# Exploring substitutions in a nanobody against a DUF4365 protein

The target is a DUF4365 domain-containing protein from Pseudomonadota.

Target sequence: MDLAQQKEQFSVAYIKAIAAQAGLNNAHPSVDDDSIDLELIGKDFKGILRNPKIELQLKCTSRDLLNGNVIKFPLSLKNYNDLRGDNVLCPRYLAVLVIPENVQDWVEYKDEELILRNSCYWVSIRNHPKTYNKTKVTVDIPLKQRLTKETLVELMTLASKGEYL

Starting nanobody, numbered sequentially along the chain: QVQLAESGGGLVQAGGSLRLSCAASGRISNYKAMGWFRQAPGKERDFVAGIEISDDSTYYADSVKGRFTITRDNYKNTLYLQMDSLKPEDTAVYYCKGLAFLPGGRGLKSVWGQGTLVTVSS

Co-folded model of the target and the binder:
């Protein structure tokens, strides 16, 4: 498994750990052409959709992309256009896991703890404007928008009520 | 232009019954899901009952289970909420909500009605 494949697997594992804590099921799309890496599935939510879904595009970076309180993430034109649209059956979000540069630092082993490094941040680019950029679009991901069990439950609750960010 | 219009609210004595209607513009089969919410004075809007249109699966808030029944009439394109054994705490503005499929695509649009007042006197 090469380093890029390792980053992909680690980001999926990181999100699945948080999703498990939140009591959310998950699925990988069988068709890989709409820029979605992971679906999270709720159960028995109190809304008009009892079993809501949200979809995530996962990115993983060791680069220092921080500018102030915002990560300036270069997103491919395809991912940008797939994530900004209204023509979707469930909400879609970008999630970026920031990791240490050295693979050995991704996981720290302690006697009673396993620490996954570092933090994941999320953003919605729903209804963001069309771009004439040819290859990439920089999106701002606020550092205060950490992906946690609490924020996953909040996003899923909105999805169950038919309210998207 | 997707629109929802509620009717059937009013004043009723505790223990009484009301039936709310929600008329949908267009066909009700164009919705993925529909439901009822309510907002008591000074409180947030709360979920009451929902129905998934494809298979008629229904869901109820715990406070209304056994007393309220959500149904639909595909011919009249109308969603109903039958409210039995009404209590003063059921007093609220009741809102119909739908998730309508967008034309030509696979997207969804959230639609609210303007609400109908239900007052239950003790």
């Amino acid at each position: 498994m090469d380093l890029a494949q390792q980053k992909e697997q680690f980001s999926v594992a990181y999100i699945k750990a948080i999703a498990a804590q939140a009591g959310l099921n998950n699925a990988h799309p069988s068709v890989d052409d709409d820029s979605i890496d992971l679906e999270l599935i709720g159960k028995d939510f109190k809304g008009i959709l009892r079993n809501p879904k949200i979809e995530l595009q996962l990115k993983c970076t060791s680069r220092d992309l921080l500018n102030g309180n915002v990560i300036k993430f270069p997103l491919s034109l395809k991912n940008y256009n797939d994530l900004r649209g209204d023509n979707v059956l469930c909400p879609r979000y970008l999630a970026v896991l920031v990791i240490p540069e050295n693979v050995q630092d991704w996981v720290e082993y302690k006697d009673e703890e396993l620490i996954l490094r570092n933090s994941c941040y999320w953003v919605s680019i729903r209804n963001h404007p069309k771009t004439y950029n040819k290859t990439k679009v920089t999106v701002d991901i606020p550092l205060k928008q950490r992906l946690t069990k609490e924020t996953l439950v909040e996003l899923m609750t909105l999805a169950s009520k038919g309210e998207y960010l | 232009q997707v629109q929802l219009a509620e009717s059937g609210g009013g004043l009723v004595q505790a223990g009484g019954s009301l039936r709310l209607s929600c008329a949908a513009s267009g066909r009700i089969s164009n919705y993925k899901a529909m439901g009822w919410f309510r907002q008591a004075p000074g409180k947030e809007r709360d979920f009451v009952a929902g129905i998934e249109i494809s298979d008629d699966s229904t869901y109820y808030a715990d406070s209304v289970k056994g007393r309220f029944t959500i149904t639909r009439d595909n011919y009249k394109n109308t969603l109903y909420l039958q409210m039995d054994s009404l209590k003063p705490e059921d007093t609220a503005v009741y809102y119909c909500k739908g998730l309508a499929f967008l034309p030509g695509g696979r997207g969804l649009k959230s639609v609210w009605g303007q609400g109908t007042l239900v007052t239950v006197s003790s």

All structures and binding effects described here are computed predictions rather than measurements.

## Step 1: Gly35 and Leu99

The binder's Gly35 goes to Leu and Leu99 to Asn. Gly35 (CDR1) grazes target Ile48, while Leu99 (CDR3) rests against target Ile48, Leu49 and Gly162.

Predicted binding is much weaker, so the starting design remains the parent. No reliable pose emerges. Asparagine probably suits this hydrophobic patch poorly, and the new leucine may crowd it.

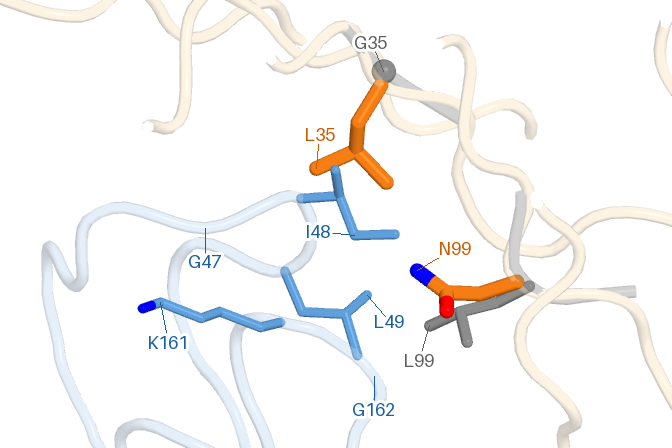
Leu99 to Asn and Gly35 to Leu, overlaid on the parent's pose, with old side chains gray, new ones orange and target residues, including Ile48, Leu49 and Gly162, blue. Throughout, dashed lines are the polar contacts of just the one model drawn; the description keeps to bonds found in a majority of the models.

## Step 2: Lys32 and Ala33

In CDR1, Lys32 to Leu and Ala33 to Asn replace residues lying against target Leu49 and Ile48, respectively.

The pair is predicted to be very damaging and leaves no dependable pose. Perhaps the larger, polar asparagine fits badly beside target Ile48.

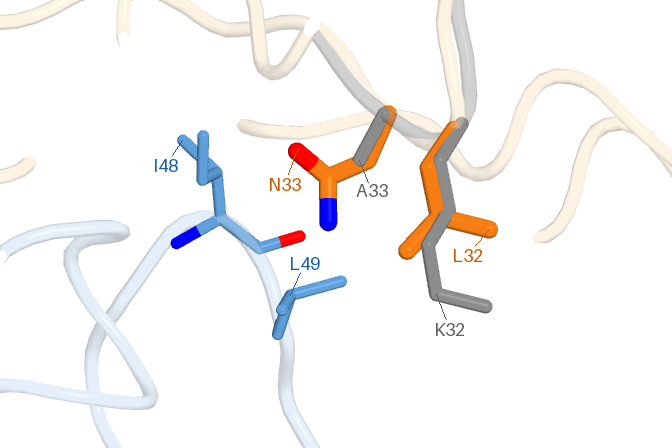
Lys32 to Leu and Ala33 to Asn, overlaid on the parent's pose near target Ile48 and Leu49.

## Step 3: Ala33, Glu52, Tyr59 and Leu102

This step combines Ala33 to Pro, Glu52 to Thr, Tyr59 to His and Leu102 to Glu. Ala33 contacts target Ile48, and Tyr59 (CDR2) target Arg50. Glu52 (CDR2) brushes target residues 48–50, and Leu102 (CDR3) target Asp86.

The variant is far inferior by the score and cannot be placed confidently. Proline may distort CDR1, or Glu102 may repel target Asp86.

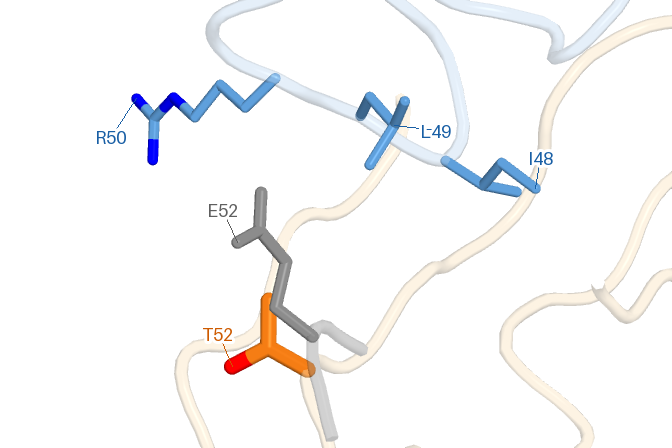
Glu52 to Thr, overlaid on the parent's pose near target Ile48, Leu49 and Arg50.

## Step 4: Ala33 and Gly105

Ala33 to Arg alters the contact with target Ile48, while Gly105 to Asp changes a CDR3 residue with no lasting partner.

Together they are predicted to destabilize the complex greatly. The pose becomes uncertain, plausibly because arginine needs more room than position 33 offers.

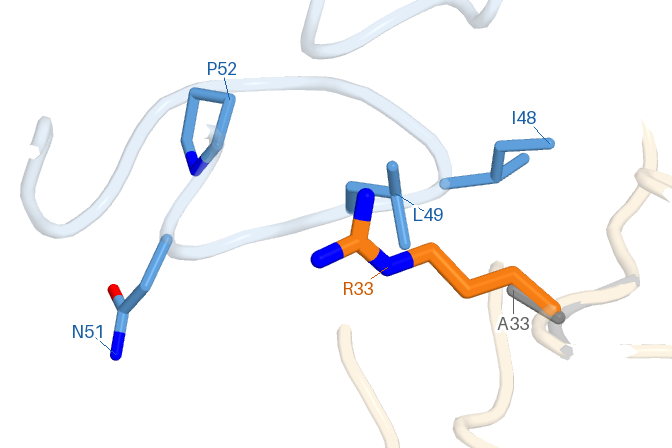
Ala33 to Arg, overlaid on the parent's pose near target Ile48 and Leu49.

## Step 5: Glu52 and Tyr59

The substitutions are Glu52 to Phe and Tyr59 to His. Glu52 skims target residues 48–50, and Tyr59 leans on target Arg50.

They are predicted to be harmless but no real gain, so the parent stays. Phe52 meets target Leu49, while His59 contacts target Ile48 and Arg50 and hydrogen-bonds to the target's Gly47 backbone. Added contacts need not improve a design.

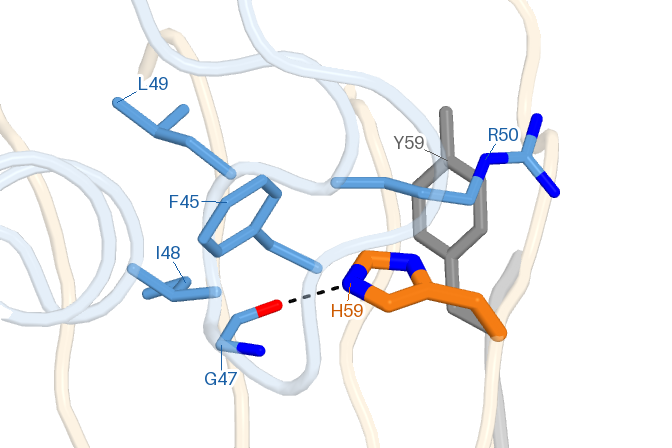
Tyr59 to His beside target Gly47, Ile48 and Arg50.

## Step 6: Tyr59 and Arg106

Tyr59 to Leu comes with Arg106 to Thr. Tyr59 lies against target Arg50, and Arg106 (CDR3) lightly touches target Asn87, Val88 and Leu89.

Predicted binding is stronger, and this variant becomes the parent. Leu59 contacts target Lys46, and Thr106 hydrogen-bonds to target Asn87. A short polar side chain may suit that loop better than a flexible arginine, though either substitution could be responsible.

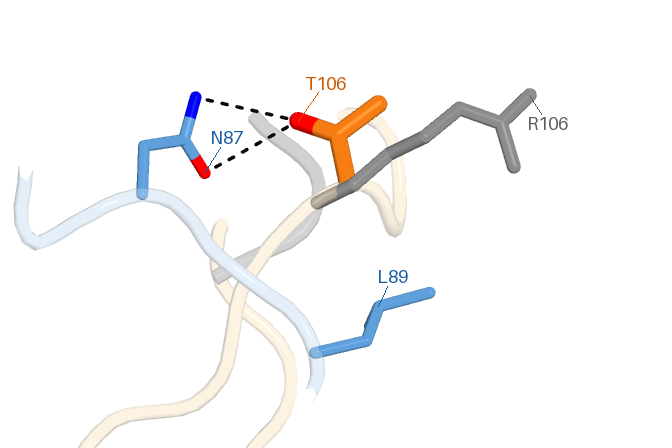
Arg106 to Thr beside target Asn87 and Leu89.

## Step 7: Ala33, Thr58, Gly105 and Leu108

Here the substitutions are Ala33 to Gly, Thr58 to Ile, Gly105 to Asn and Leu108 to Asp. Ala33 adjoins target Ile48, while Thr58 and Gly105 graze target Arg50 and Leu89, respectively. Leu108 (CDR3) contacts target Leu89 and shares a backbone hydrogen bond with target Val88.

The set is predicted to be very harmful, with no trustworthy pose. Placing a charge against target Leu89 is one likely cost.

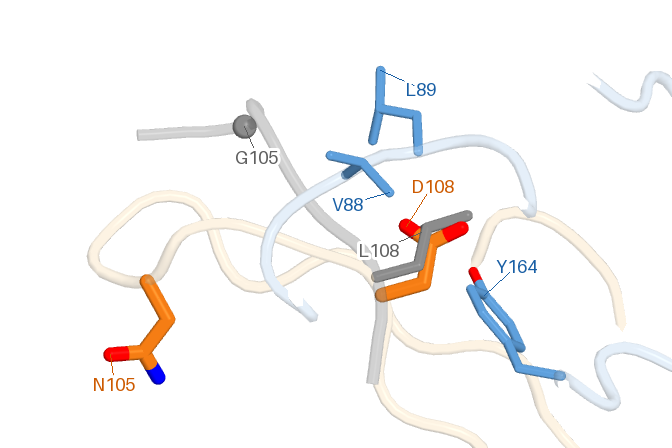
Leu108 to Asp and Gly105 to Asn near target Val88, Leu89 and Tyr164.

## Step 8: Gly35 and Leu108

Gly35 goes to Val and Leu108 to Glu. The glycine just reaches target Ile48, and the leucine engages target Val88 and Leu89.

Predicted binding is far weaker, and the pose is unresolved. As in steps 1 and 7, bulk at position 35 or an acid at 108 may be responsible.

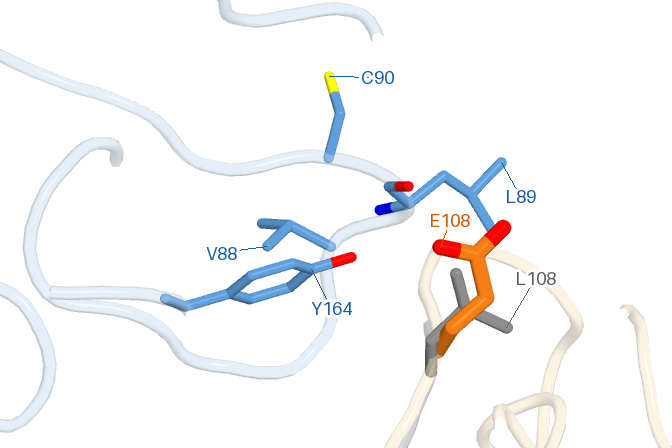
Leu108 to Glu, overlaid on the parent's pose near target Val88, Leu89 and Tyr164.

## Step 9: Asn30, Tyr31, Lys32 and Leu59

Asn30 to Asp, Tyr31 to Phe and Lys32 to Tyr in CDR1 accompany Leu59 to Tyr. The first two positions lack steady contacts, while Lys32 touches target Leu49 and Leu59 target Lys46.

The combination is predicted to destabilize the complex severely. Tyr32 still meets target Leu49, and Tyr59 returns to target Arg50. However, binder Lys97 loses target Gly162, and binder Leu108 loses its bond to target Val88, suggesting that CDR3 shifts.

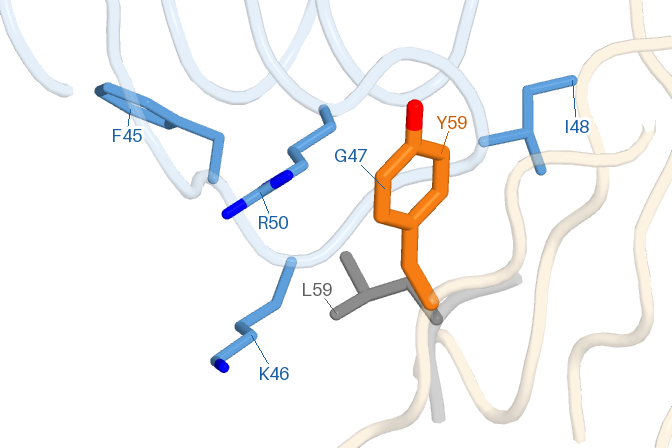
Leu59 to Tyr beside target Lys46 and Arg50.

## Step 10: Glu52 and Thr58

CDR2 receives Glu52 to Val and Thr58 to Tyr. In this parent, Glu52 hydrogen-bonds to the backbone of target Arg50, a residue Thr58 only brushes.

By the score, the variant is far inferior, and it has no reliable pose. Valine cannot make that bond, but neither could the phenylalanine tolerated in step 5, so valine's shape or tyrosine's bulk may matter.

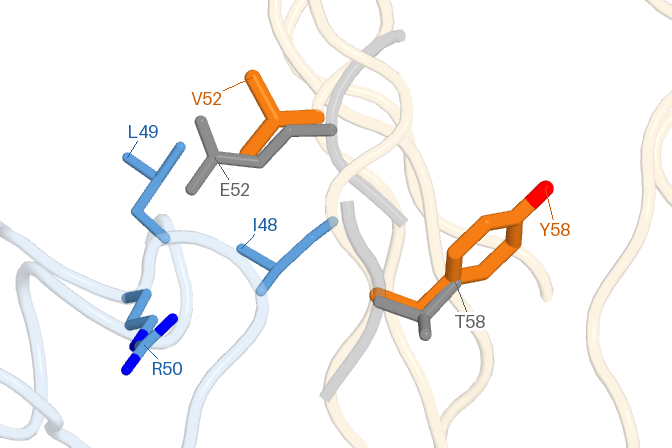
Glu52 to Val and Thr58 to Tyr near target Ile48, Leu49 and Arg50.

## Step 11: Lys97 and Leu102

Lys97 to Ala and Leu102 to Phe both fall in CDR3. Lys97 contacts target Ile48 and Gly162 and hydrogen-bonds to the target backbone at Lys161 and Gly162. Leu102 rests on target Asn87.

The pair is predicted to be highly damaging, leaving the pose uncertain. Alanine lacks both lysine's reach and its amino group, so an anchor is probably lost.

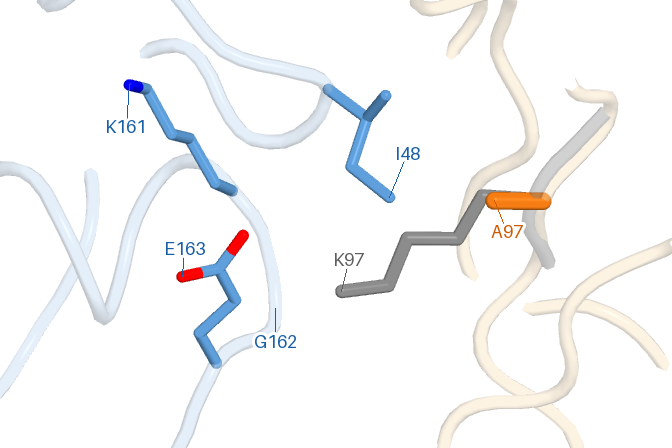
Lys97 to Ala, overlaid on the parent's pose near target Ile48, Lys161 and Gly162.

## Step 12: Gly50 and Leu102

Gly50 to Asn changes a CDR2 residue grazing target Ile48, and Leu102 to Ile changes one contacting target Asn87.

Much weaker binding is predicted. Asn50 touches target Ile48 and hydrogen-bonds to the target backbone at Gly47 and Ile48, and binder Thr106 gains bonds to target Asn87. Yet Ile102 disengages, and binder Phe37, Phe47 and Lys97 lose interactions with target Lys161, Ile48 and Gly162, respectively. Asparagine may wedge the surfaces apart.

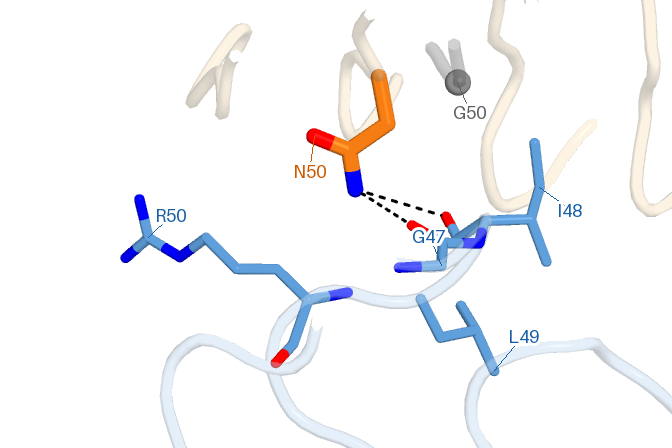
Gly50 to Asn beside target Gly47 and Ile48.

## Step 13: Ser54 and Leu59

Ser54 goes to Lys and Leu59 to Arg in CDR2. Ser54 has no steady partner, while Leu59 touches target Lys46.

The pair is predicted to stabilize the complex and is carried forward. Arg59 lies against target Asp44 and Arg50 and hydrogen-bonds to the target backbone at Asp44 and Phe45, perhaps outweighing repulsion from target Lys46. Lys54 makes no lasting contact, although it may still contribute.

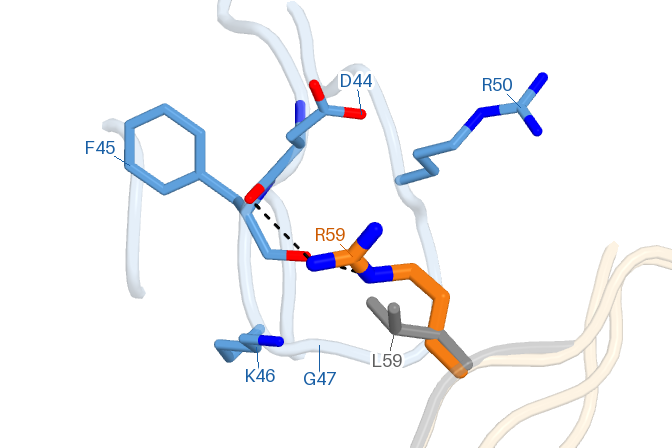
Leu59 to Arg beside target Asp44, Phe45, Lys46 and Arg50.

## Step 14: Ala33, Arg59, Leu99 and Thr106

This step makes Ala33 to His, Arg59 to Tyr, Leu99 to Phe and Thr106 to Ala. Ala33 and Leu99 both contact target Ile48 and Leu49. Arg59 bonds to target Asp44 and Phe45, and Thr106 to target Asn87.

The changes are predicted to be severely harmful, and no dependable pose remains. Rings at 33 and 99 may overfill the interface, while the hydrogen bonds from 59 and 106 are probably missed.

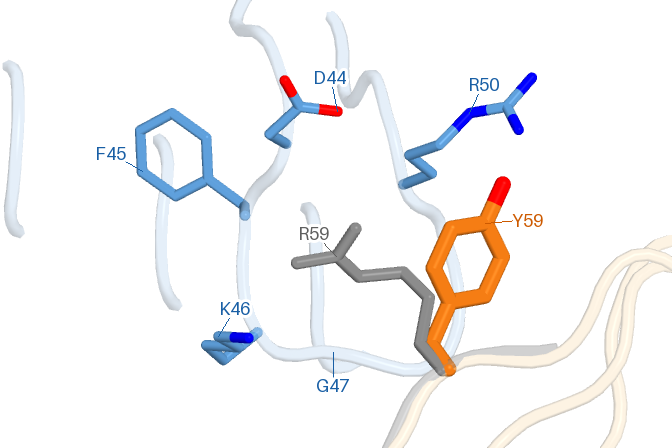
Arg59 to Tyr, overlaid on the parent's pose near target Asp44, Phe45 and Arg50.

## Step 15: Ile53, Leu102, Leu108 and Ser110

Ile53 to Trp in CDR2 joins Leu102 to Arg, Leu108 to Ile and Ser110 to Pro in CDR3. Ile53 has no steady contact, Leu102 touches target Asn87, Leu108 engages target Val88 and Leu89, and Ser110 skims target Gly162.

The set is predicted to be advantageous and gives the new parent. Arg102 forms a salt bridge with target Asp86 and hydrogen-bonds to its backbone, despite nearby target Arg126. Ile108 keeps leucine's contacts and, with Pro110, reaches target Tyr164. Trp53 stays unengaged, and binder Ala33 loses target Ile48. Charge pairing and added hydrophobic contact plausibly explain the gain.

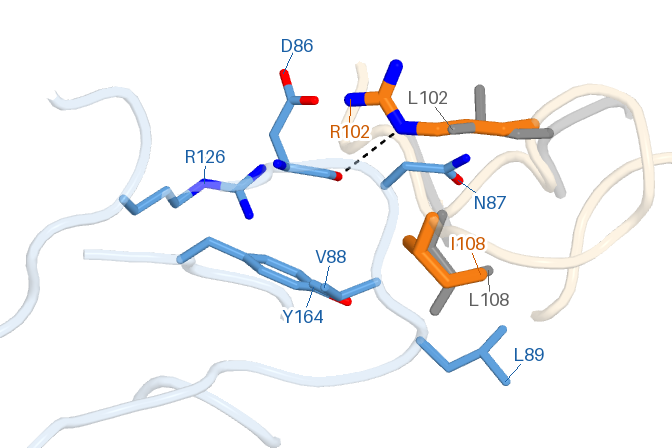
Leu108 to Ile and Leu102 to Arg near target Asp86, Leu89 and Tyr164.

## Step 16: Arg102 and Gly107

Arg102 goes to Phe and Gly107 to His. Arg102 pairs with target Asp86, and Gly107's backbone hydrogen-bonds to target Asn87.

Predicted binding is much weaker. His107 bonds to target Asn87 and touches target Val88, and binder Ala33 regains target Ile48. But Phe102 disengages, and binder Ile108 and Pro110 leave target Tyr164, losses that probably dominate.

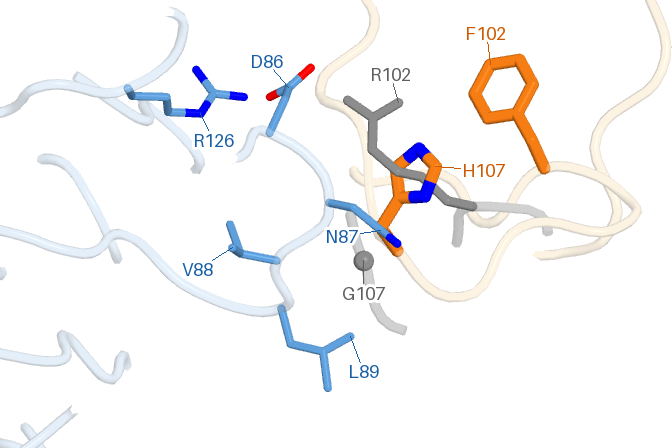
Gly107 to His and Arg102 to Phe near target Asp86, Asn87 and Val88.

## Step 17: Arg59 and Arg102

The substitutions are Arg59 to Tyr and Arg102 to Gly. Arg59 now hydrogen-bonds to the target backbone at Gly47 and Ile48 and touches target Arg50, while Arg102 pairs with target Asp86.

This variant is far inferior by the score. Tyr59 retains only target Arg50, and Gly102 has no steady contact. Binder Lys97 and Pro110 also lose packing. Removing the arginines' polar bonds may loosen the whole interface.

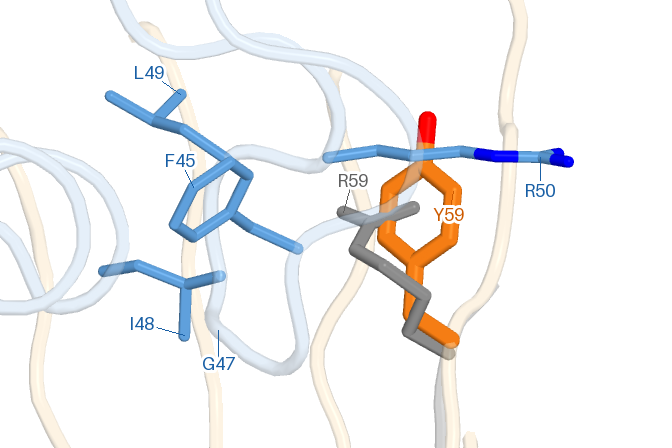
Arg59 to Tyr beside target Gly47, Ile48 and Arg50.

## What the predictions favor

The best design comes from step 15 and also carries the substitutions of steps 6 and 13. Its modelled interface is confident, and its predicted binding is far stronger than the starting design's.

Final sequence: QVQLAESGGGLVQAGGSLRLSCAASGRISNYKAMGWFRQAPGKERDFVAGIEWKDDSTRYADSVKGRFTITRDNYKNTLYLQMDSLKPEDTAVYYCKGLAFRPGGTGIKPVWGQGTLVTVSS

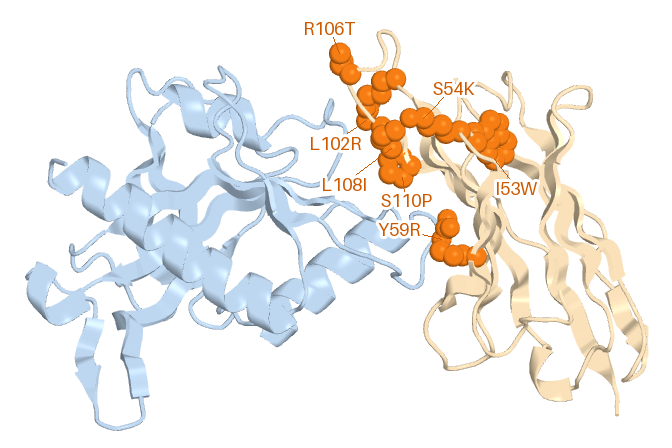
The final complex, with the target pale blue, the binder pale orange and side chains that differ from the start as orange spheres.

The predictions favor nonpolar contact with target Ile48 and Leu49, supplied by the binder's framework Phe37 and Phe47, its Leu99, and the carbon chains of its Lys32 and Lys97. Binder Phe101, Ile108 and Pro110 similarly cover the patch formed by target Leu89 and Tyr164.

Around these patches, they favor long polar side chains that reach the target backbone: binder Glu52, Arg59 and Lys97. Binder Arg102 complements target Asp86, while binder Thr106 and Gly107 hydrogen-bond to target Asn87.

They disfavor enlarging binder Gly35 or Gly50, replacing its Ala33, Lys97, Leu99 or Arg102, restoring tyrosine at 59, or placing an acid at 108. Because every step combines substitutions, each of these preferences remains an inference.